Target, a DUF3168 domain-containing protein from Corynebacterium: MTPPTFPDFLPDLANELANLGIGQFNIRGVYKTYTPPAIYFGLIPDEAGYAITVNQYGQRDTLDRTTETPALLVQFRARGDKHPHTPGRILDRIYKDFHGQTHFDLDNSTTVLACTRHLRGPEEQDTQGRWTRADSYTFTLNPQGD

Starting binder: SNMTKEEQIEYLKNQVKYDEIMIYVLEKFKKAQEEGGYKAHAKAVEQQIEDLKEKIKETIKEIEKLEKEL

Predicted complex (target, then binder):
């Protein structure tokens, strides 16, 4: 499989959430506790408590912008508990720290030029009655130099 | 409200692209679990990867169906 243009972006973003204290992350994805929320890619395992997934769902590449400021579309899905406000406690912390922020670096020298939430998702329950929500963000990246 | 066939094809092609990106990231996750000795966790991630590959195959079949209808 051909590597994506920004192969480290999602792991670096997971590390940043951990650096900010919003979640906990290790690349093995095995956790003893779920406070702060455990960070995953893909799906949240059934056994996890509080959790966040970090998934890319799109990328805007145009000829006018693909070499200068590509935009990556990322969804953060949080699982809380049986109280409906619990995903919001997690996701609103991401909103406070990321929405409208400009010119910040992730661990592997990826520079985010701008970051905005373009969609606040609805609260929903999973099959076990735990509340979830997914918020969608646009990350405009600065390509690494040449 | 209805997308054209050309628009549906482009949407589906983008879904394949997103699914391939997630497979790449999940392969990294699985590799770290295998190297750490967490075989049951790695098998669960492997199942997610296989499900995405099957989804991609189904999406490609739908793209081909729509392309024949143009």
């Amino acid at each position: 499989m051909t590597p994506p243009t920004f192969p480290d972006f999602l792991p670096d973003l997971a590390n940043e959430l951990a650096n900010l204290g919003i979640g906990q992350f290790n690349i093995r994805g095995v956790y003893k506790t779920y406070t702060p929320p455990a960070i995953y890619f893909g799906l949240i395992p059934d056994e996890a408590g509080y959790a966040i997934t970090v998934n890319q769902y799109g990328q805007r590449d145009t000829l006018d912008r693909t070499t200068e400021t590509p935009a990556l579309l990322v969804q953060f899905r949080a699982r809380g508990d049986k109280h409906p406000h619990t995903p919001g406690r997690i996701l609103d912390r991401i909103y406070k720290d990321f929405h409208g922020q400009t010119h910040f670096d992730l661990d592997n020298s990826t520079t985010v030029l701008a970051c905005t939430r373009h969609l606040r998702g609805p609260e929903e329950q999973d099959t076990q009655g735990r509340w979830t929500r997914a918020d969608s963000y646009t990350f405009t990246l600065n390509p690494q130099g040449d | 409200s209805n997308m054209t066939k050309e628009e549906q094809i482009e949407y589906l092609k983008n879904q394949v692209k997103y699914d391939e990106i997630m497979i790449y990231v999940l392969e990294k996750f699985k590799k770290a679990q295998e190297e750490g000795g967490y075989k049951a966790h790695a098998k669960a991630v492997e199942q997610q990867i296989e499900d995405l590959k099957e989804k991609i195959k189904e999406t490609i079949k739908e793209i081909e169906k729509l392309e024949k209808e143009l």

All structures and outcomes here are computed predictions, unverified by measurement.

## Trial 1

Q: Does M22L reduce the starting binder's predicted affinity?

A: No, modelled affinity increases. Binder residue 22, in helix 1, trades target L10 and N55 for F41 and G42. Branched leucine may fit this mostly nonpolar patch better than flexible methionine. This variant becomes the reference, the best design so far.

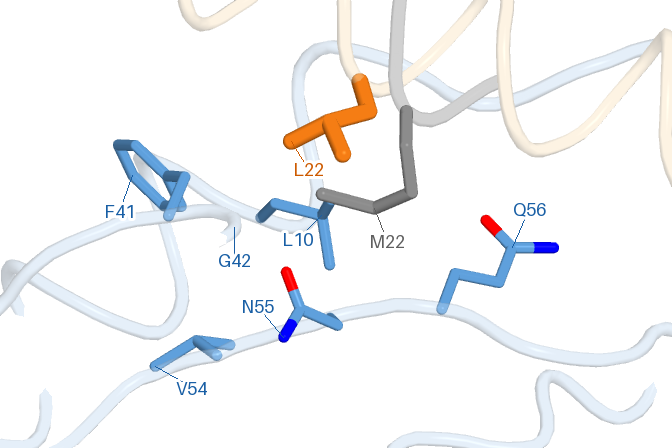
M22L near target L10, F41, G42 and N55, with the old side chain gray, the new orange and target residues blue. The close-ups each come from a single predicted structure, whose polar contacts are dashed; the text follows the consensus of the predictions, so the two can differ.

## Trial 2

Q: What do K28R, F29Q and K39T do to predicted affinity?

A: They raise it, and the reference takes all three. In helix 1, binder R28 leaves target I27 for a salt bridge with D8 and a hydrogen bond to P7's backbone. Binder Q29 gives up broad aromatic packing but hydrogen-bonds to target I27's backbone. Position 39 has no lasting contact. The polar bonds may explain the gain.

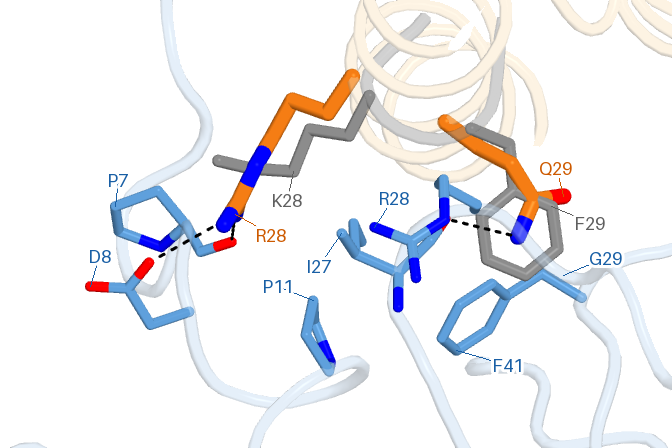
F29Q and K28R near target P7, D8 and I27.

## Trial 3

Q: Is the I21V, Q33N variant predicted to bind more tightly than the reference?

A: Yes, more tightly, so both substitutions are kept. Binder V21 grazes target L10 and Q56 as isoleucine does, plus P4. Binder N33 preserves the packing and backbone hydrogen bond at target R28. Such similar contacts leave the gain unexplained.

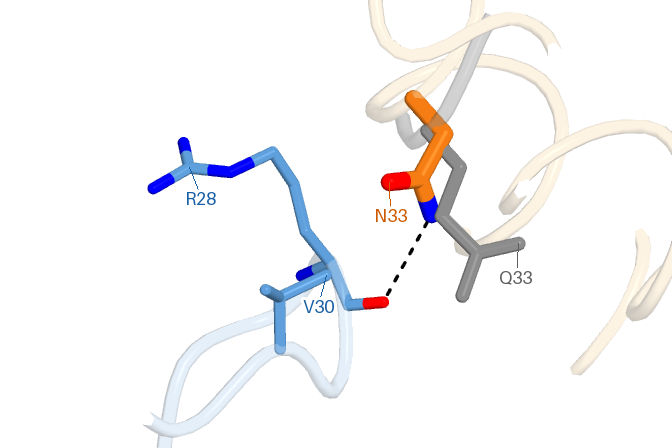
Q33N near target R28 and V30.

## Trial 4

Q: Claim: Y18N, L26V and Y38R make a better predicted binder. Agree or disagree?

A: Disagree; it fares far worse, with no reliable placement on the target. In the reference, binder Y18 lies along target Q56 to G58 and hydrogen-bonds to Q59's backbone, L26 brushes target F41, and loop residue Y38 rests on target R28. Asparagine covers less surface, and arginine may repel that target arginine.

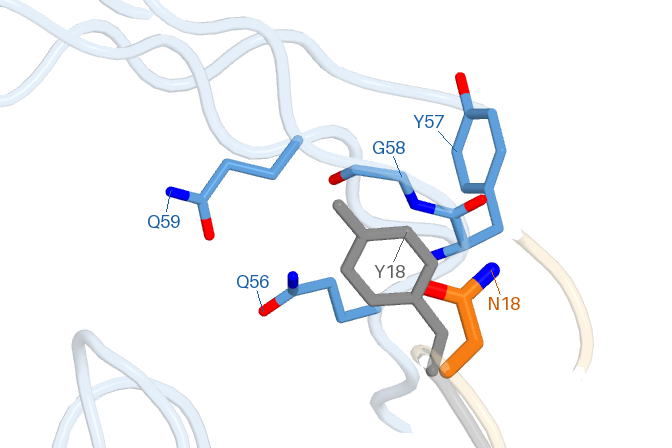
Y18N near target Q56 to Q59.

## Trial 5

Q: What would you expect from K17E, V25T and N33T?

A: Expect weaker binding; the reference stands. Binder T25 retains target P11 and F41 but loses L10, and its hydroxyl may suit these nonpolar neighbours poorly. Binder T33 keeps the backbone bond to target R28 without the packing, while E17 only grazes target Q59.

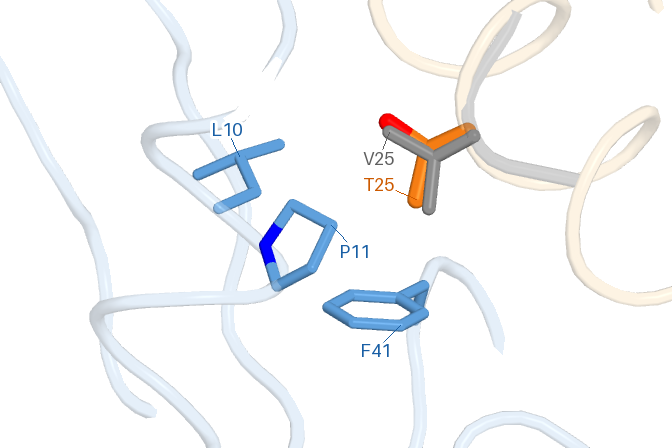
V25T near target L10, P11 and F41.

## Trial 6

Q: Do Y18L, A32T and Y38R reduce predicted affinity?

A: Yes, sharply, and no dependable bound arrangement emerges. The binder again loses the tyrosines facing target Q56 to Q59 and R28, while threonine may crowd the spot where binder A32 meets target I27. Any of these could be responsible.

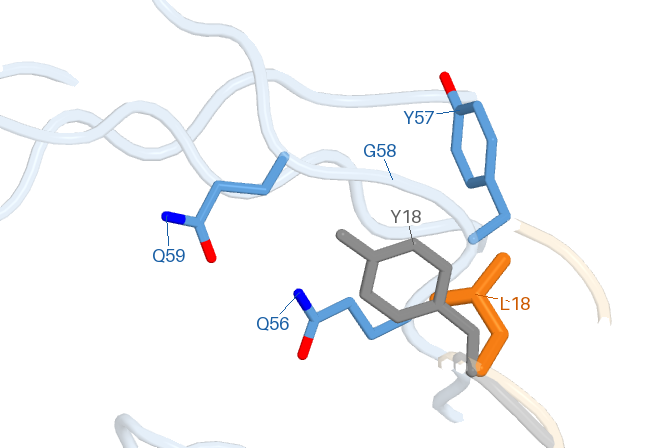
Y18L, overlaid on the reference pose, near target Q56 to Q59.

## Trial 7

Q: What do L52F and I60E do to predicted affinity?

A: Nothing meaningful, so neither is kept. In helix 2, binder F52 reaches target L43 where leucine has no lasting contact, and position 60 stays off the interface. The extra nonpolar contact brings no evident net benefit.

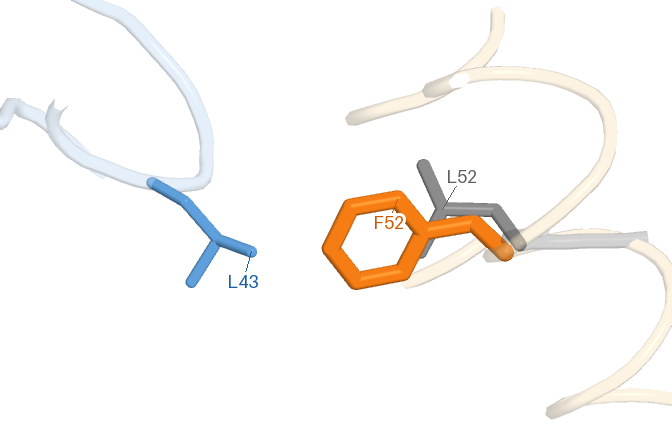
L52F near target L43.

## Trial 8

Q: Is the E20P, H41P, Q47K variant predicted to bind more tightly than the reference?

A: Yes, and it becomes the reference. Binder P20 newly brushes target M1, P41 replaces histidine against target V30, and K47 makes no stable contact. Meanwhile, binder L22 moves from target F41 and G42 to N55, and L26 settles on target F41. Proline's nonpolar ring may suit valine, but no substitution is isolated.

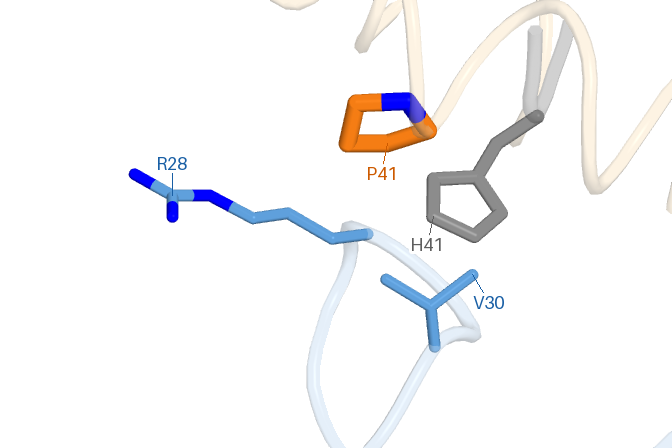
H41P near target R28 and V30.

## Trial 9

Q: Claim: L26I, Q29Y and Y38E make a better predicted binder. Agree or disagree?

A: Disagree; it does far worse and cannot be docked with confidence. Isoleucine is a conservative change beside target F41. Likelier costs are the loss of binder Q29's amide, which bonds to the backbone of target N26 and I27, and of binder Y38, which stacks against and hydrogen-bonds to target R28.

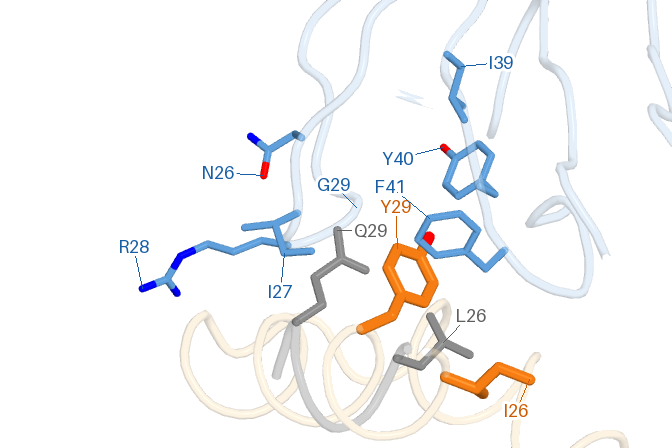
Q29Y and L26I near target N26, I27 and F41.

## Trial 10

Q: What would you expect from Y11F, Q29F and V45D?

A: Expect much weaker binding, with the complex left uncertain. In the reference, binder Y11 and V45 only skim target Q75 and R28, respectively. Phenylalanine cannot make binder Q29's hydrogen bonds, but the starting design accommodates it, so the other substitutions may contribute.

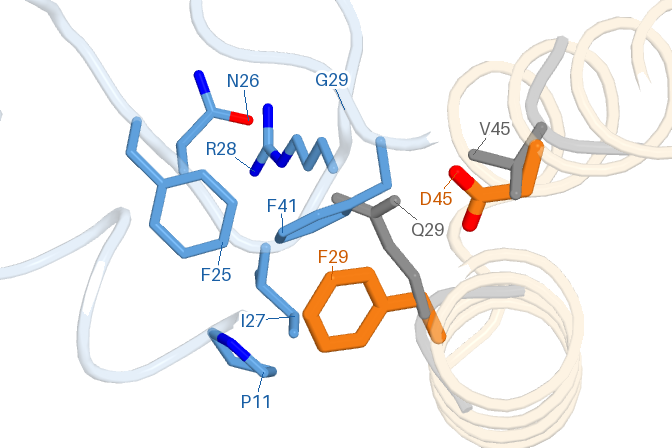
Q29F and V45D, overlaid on the reference pose, near target N26, I27 and R28.

## Trial 11

Q: Does L22N reduce predicted affinity?

A: No, it seems steady, and the reference keeps leucine. Binder N22 still lies against target N55 and adds a hydrogen bond to Q56's backbone. This site apparently accepts a compact side chain, polar or not.

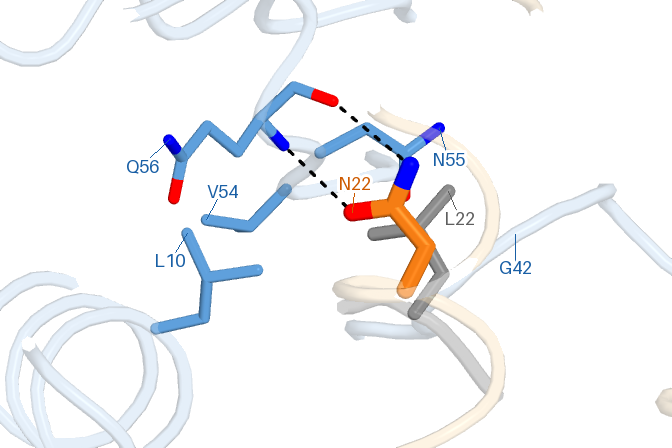
L22N near target N55 and Q56.

## Trial 12

Q: What do R28N, N33A and P41M do to predicted affinity?

A: They lower it greatly, leaving no trustworthy binding position. Short, neutral asparagine cannot form binder R28's salt bridge to target D8, alanine lacks the amide facing target R28's backbone, and methionine adds bulk beside target V30. The polar losses plausibly matter.

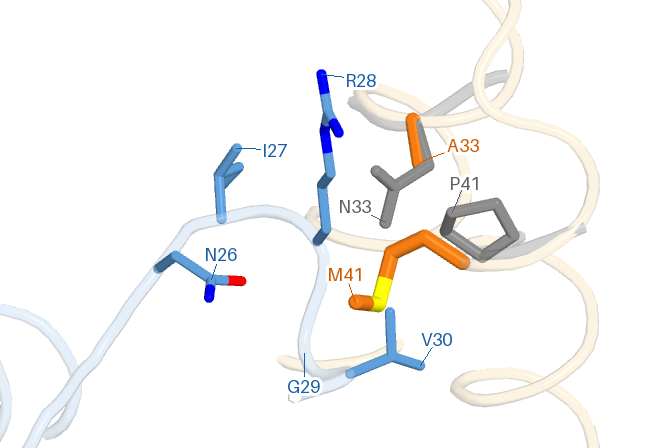
P41M and N33A, overlaid on the reference pose, near target R28 and V30.

## Trial 13

Q: Is the Q48R variant predicted to bind more tightly than the reference?

A: No, about as tightly, so it is set aside. From helix 2, arginine preserves the hydrogen bond to target G29's backbone and also touches Y40 and P45. Binder L52 loses target G42, perhaps offsetting those additions.

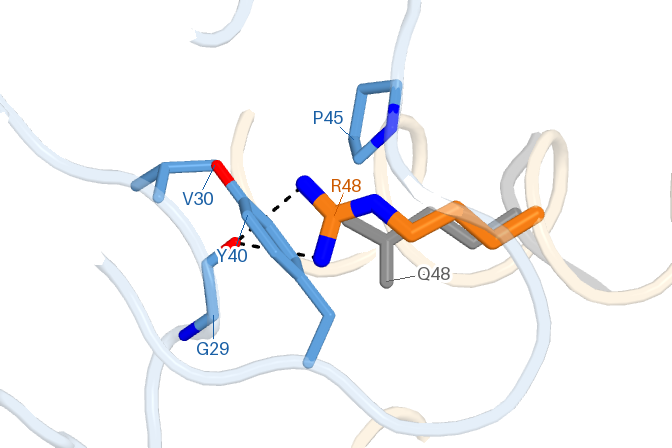
Q48R near target G29, Y40 and P45.

## Trial 14

Q: Claim: Y18L, L26R and Y38F make a better predicted binder. Agree or disagree?

A: Disagree; it is far worse. Binder L18 still covers target Q56 to G58 but loses Q59, and binder F38 rests on target R28 without a hydrogen bond. Binder R26 swaps packing on target F41 for a backbone bond. Both tyrosine hydroxyls may matter, though the charge beside F41 could also hurt.

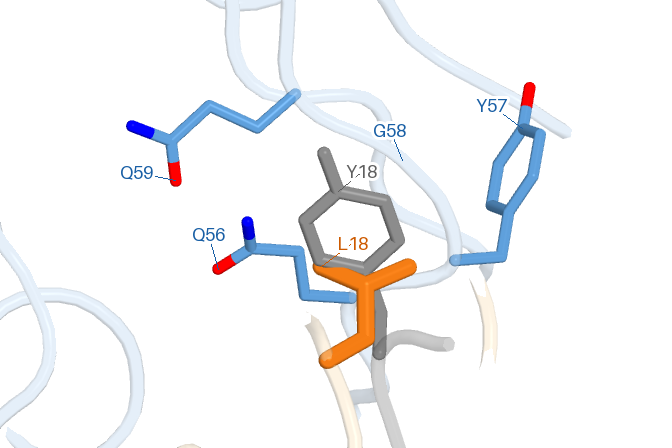
Y18L near target Q56 to Q59.

## Trial 15

Q: What would you expect from N14F and Y24I?

A: Expect much weaker binding. Binder Y24 spans target M1, P3, P4 and P7, whereas isoleucine reaches only P7. Position 14 merely grazes target Y57 either way. The binder shifts, pulling its Y18 off target Q56 and Y57. Aromatic rings pack well against prolines, so losing this one probably contributes.

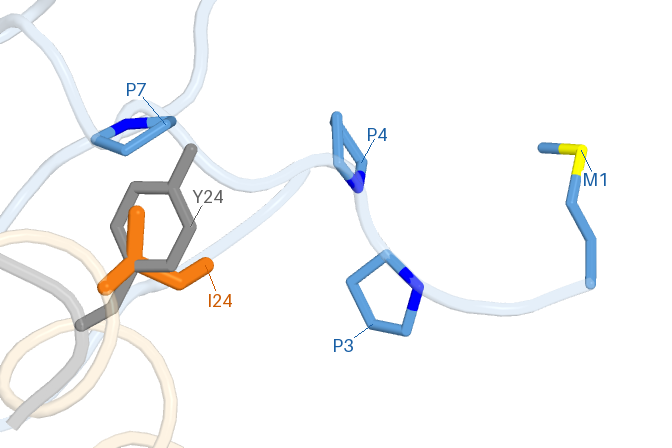
Y24I near target M1, P3, P4 and P7.

## Trial 16

Q: Do V21T, L22F and L52K reduce predicted affinity?

A: Yes, severely, and the model finds no convincing fit. Threonine adds polarity where binder V21 meets target P4 and Q56, phenylalanine may be too bulky beside target N55, and lysine brings charge toward target G42. Their effects cannot be separated.

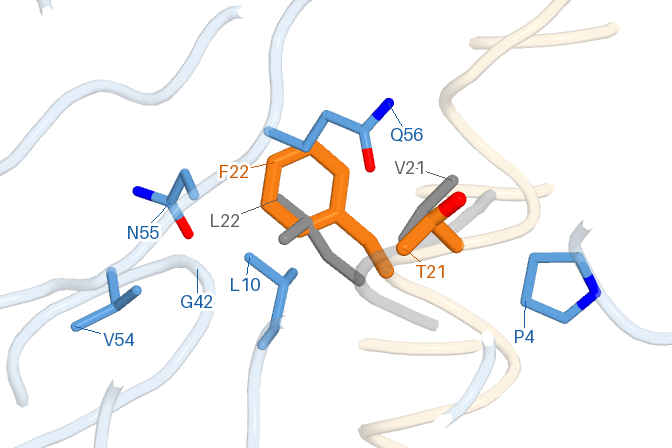
L22F and V21T near target P4, N55 and Q56.

## Trial 17

Q: What do L22K, Q29K and D51T do to predicted affinity?

A: They cut it steeply, and the binder's placement becomes unreliable. Long, charged lysines may fit poorly beside target N55 and replace the amide's bonds to target N26 and I27 badly. Binder D51 has only a glancing contact with target L43 to lose.

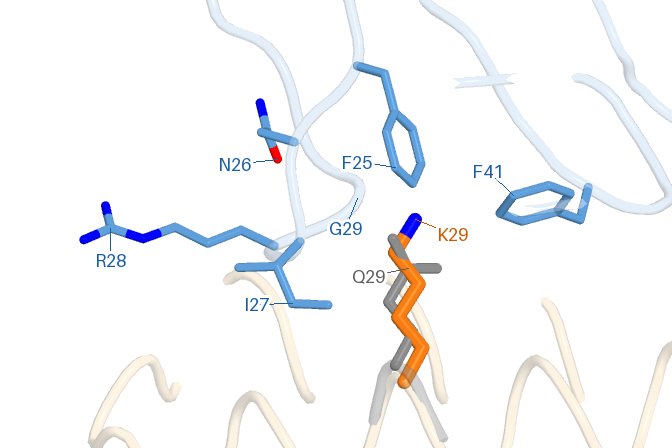
Q29K, overlaid on the reference pose, near target N26 and I27.

## Trial 18

Q: Is the Q15E, L26I, P41A variant predicted to bind more tightly than the reference?

A: No, about equally, and the reference stands. Binder I26 and A41 maintain contact with target F41 and V30, respectively, while E15 drops a faint touch on target Y57. This tolerance suggests that L26I alone does not explain trial 9.

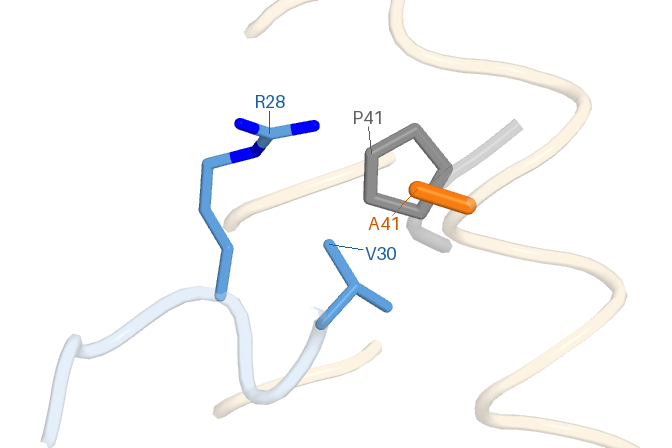
P41A near target R28 and V30.

## The resulting design

The best design comes from trial 8: SNMTKEEQIEYLKNQVKYDPVLIYVLERQKKANEEGGYTAPAKAVEKQIEDLKEKIKETIKEIEKLEKEL

It carries E20P, I21V, M22L, K28R, F29Q, Q33N, K39T, H41P and Q47K. It is predicted to bind far better than the start, with a confidently modelled interface.

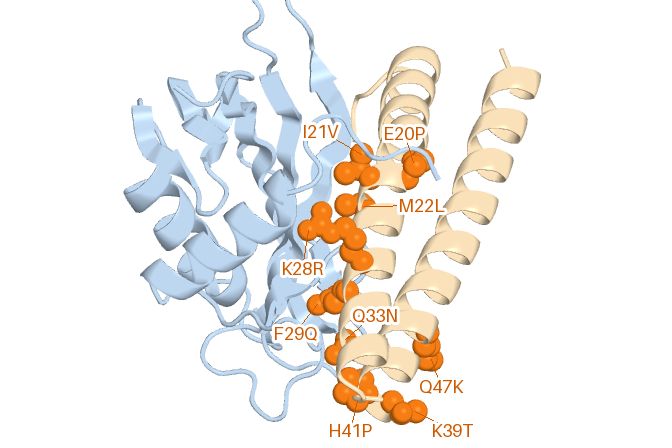
The whole final complex, target pale blue and binder pale orange, with side chains that differ from the start as orange spheres.

The predictions favor a helix 1 with tyrosine at 18 along target Q56 to Q59, tyrosine at 24 against the target's N-terminal prolines, and nonpolar residues at 21, 25 and 26 facing target P4, P11 and F41. Binder position 22 suits compact leucine or asparagine.

They also favor arginine at binder position 28 for target D8, and amides at 29 and 33 for the backbone of target N26 to R28. Beyond helix 1, they favor tyrosine at 38 against target R28, proline or alanine at 41 beside target V30, and a hydrogen-bond donor at 48 for target G29.

They argue against replacing those three tyrosines, removing the salt bridge or amide bonds, or putting bulk or charge at binder position 22, although each warning rests on combined substitutions.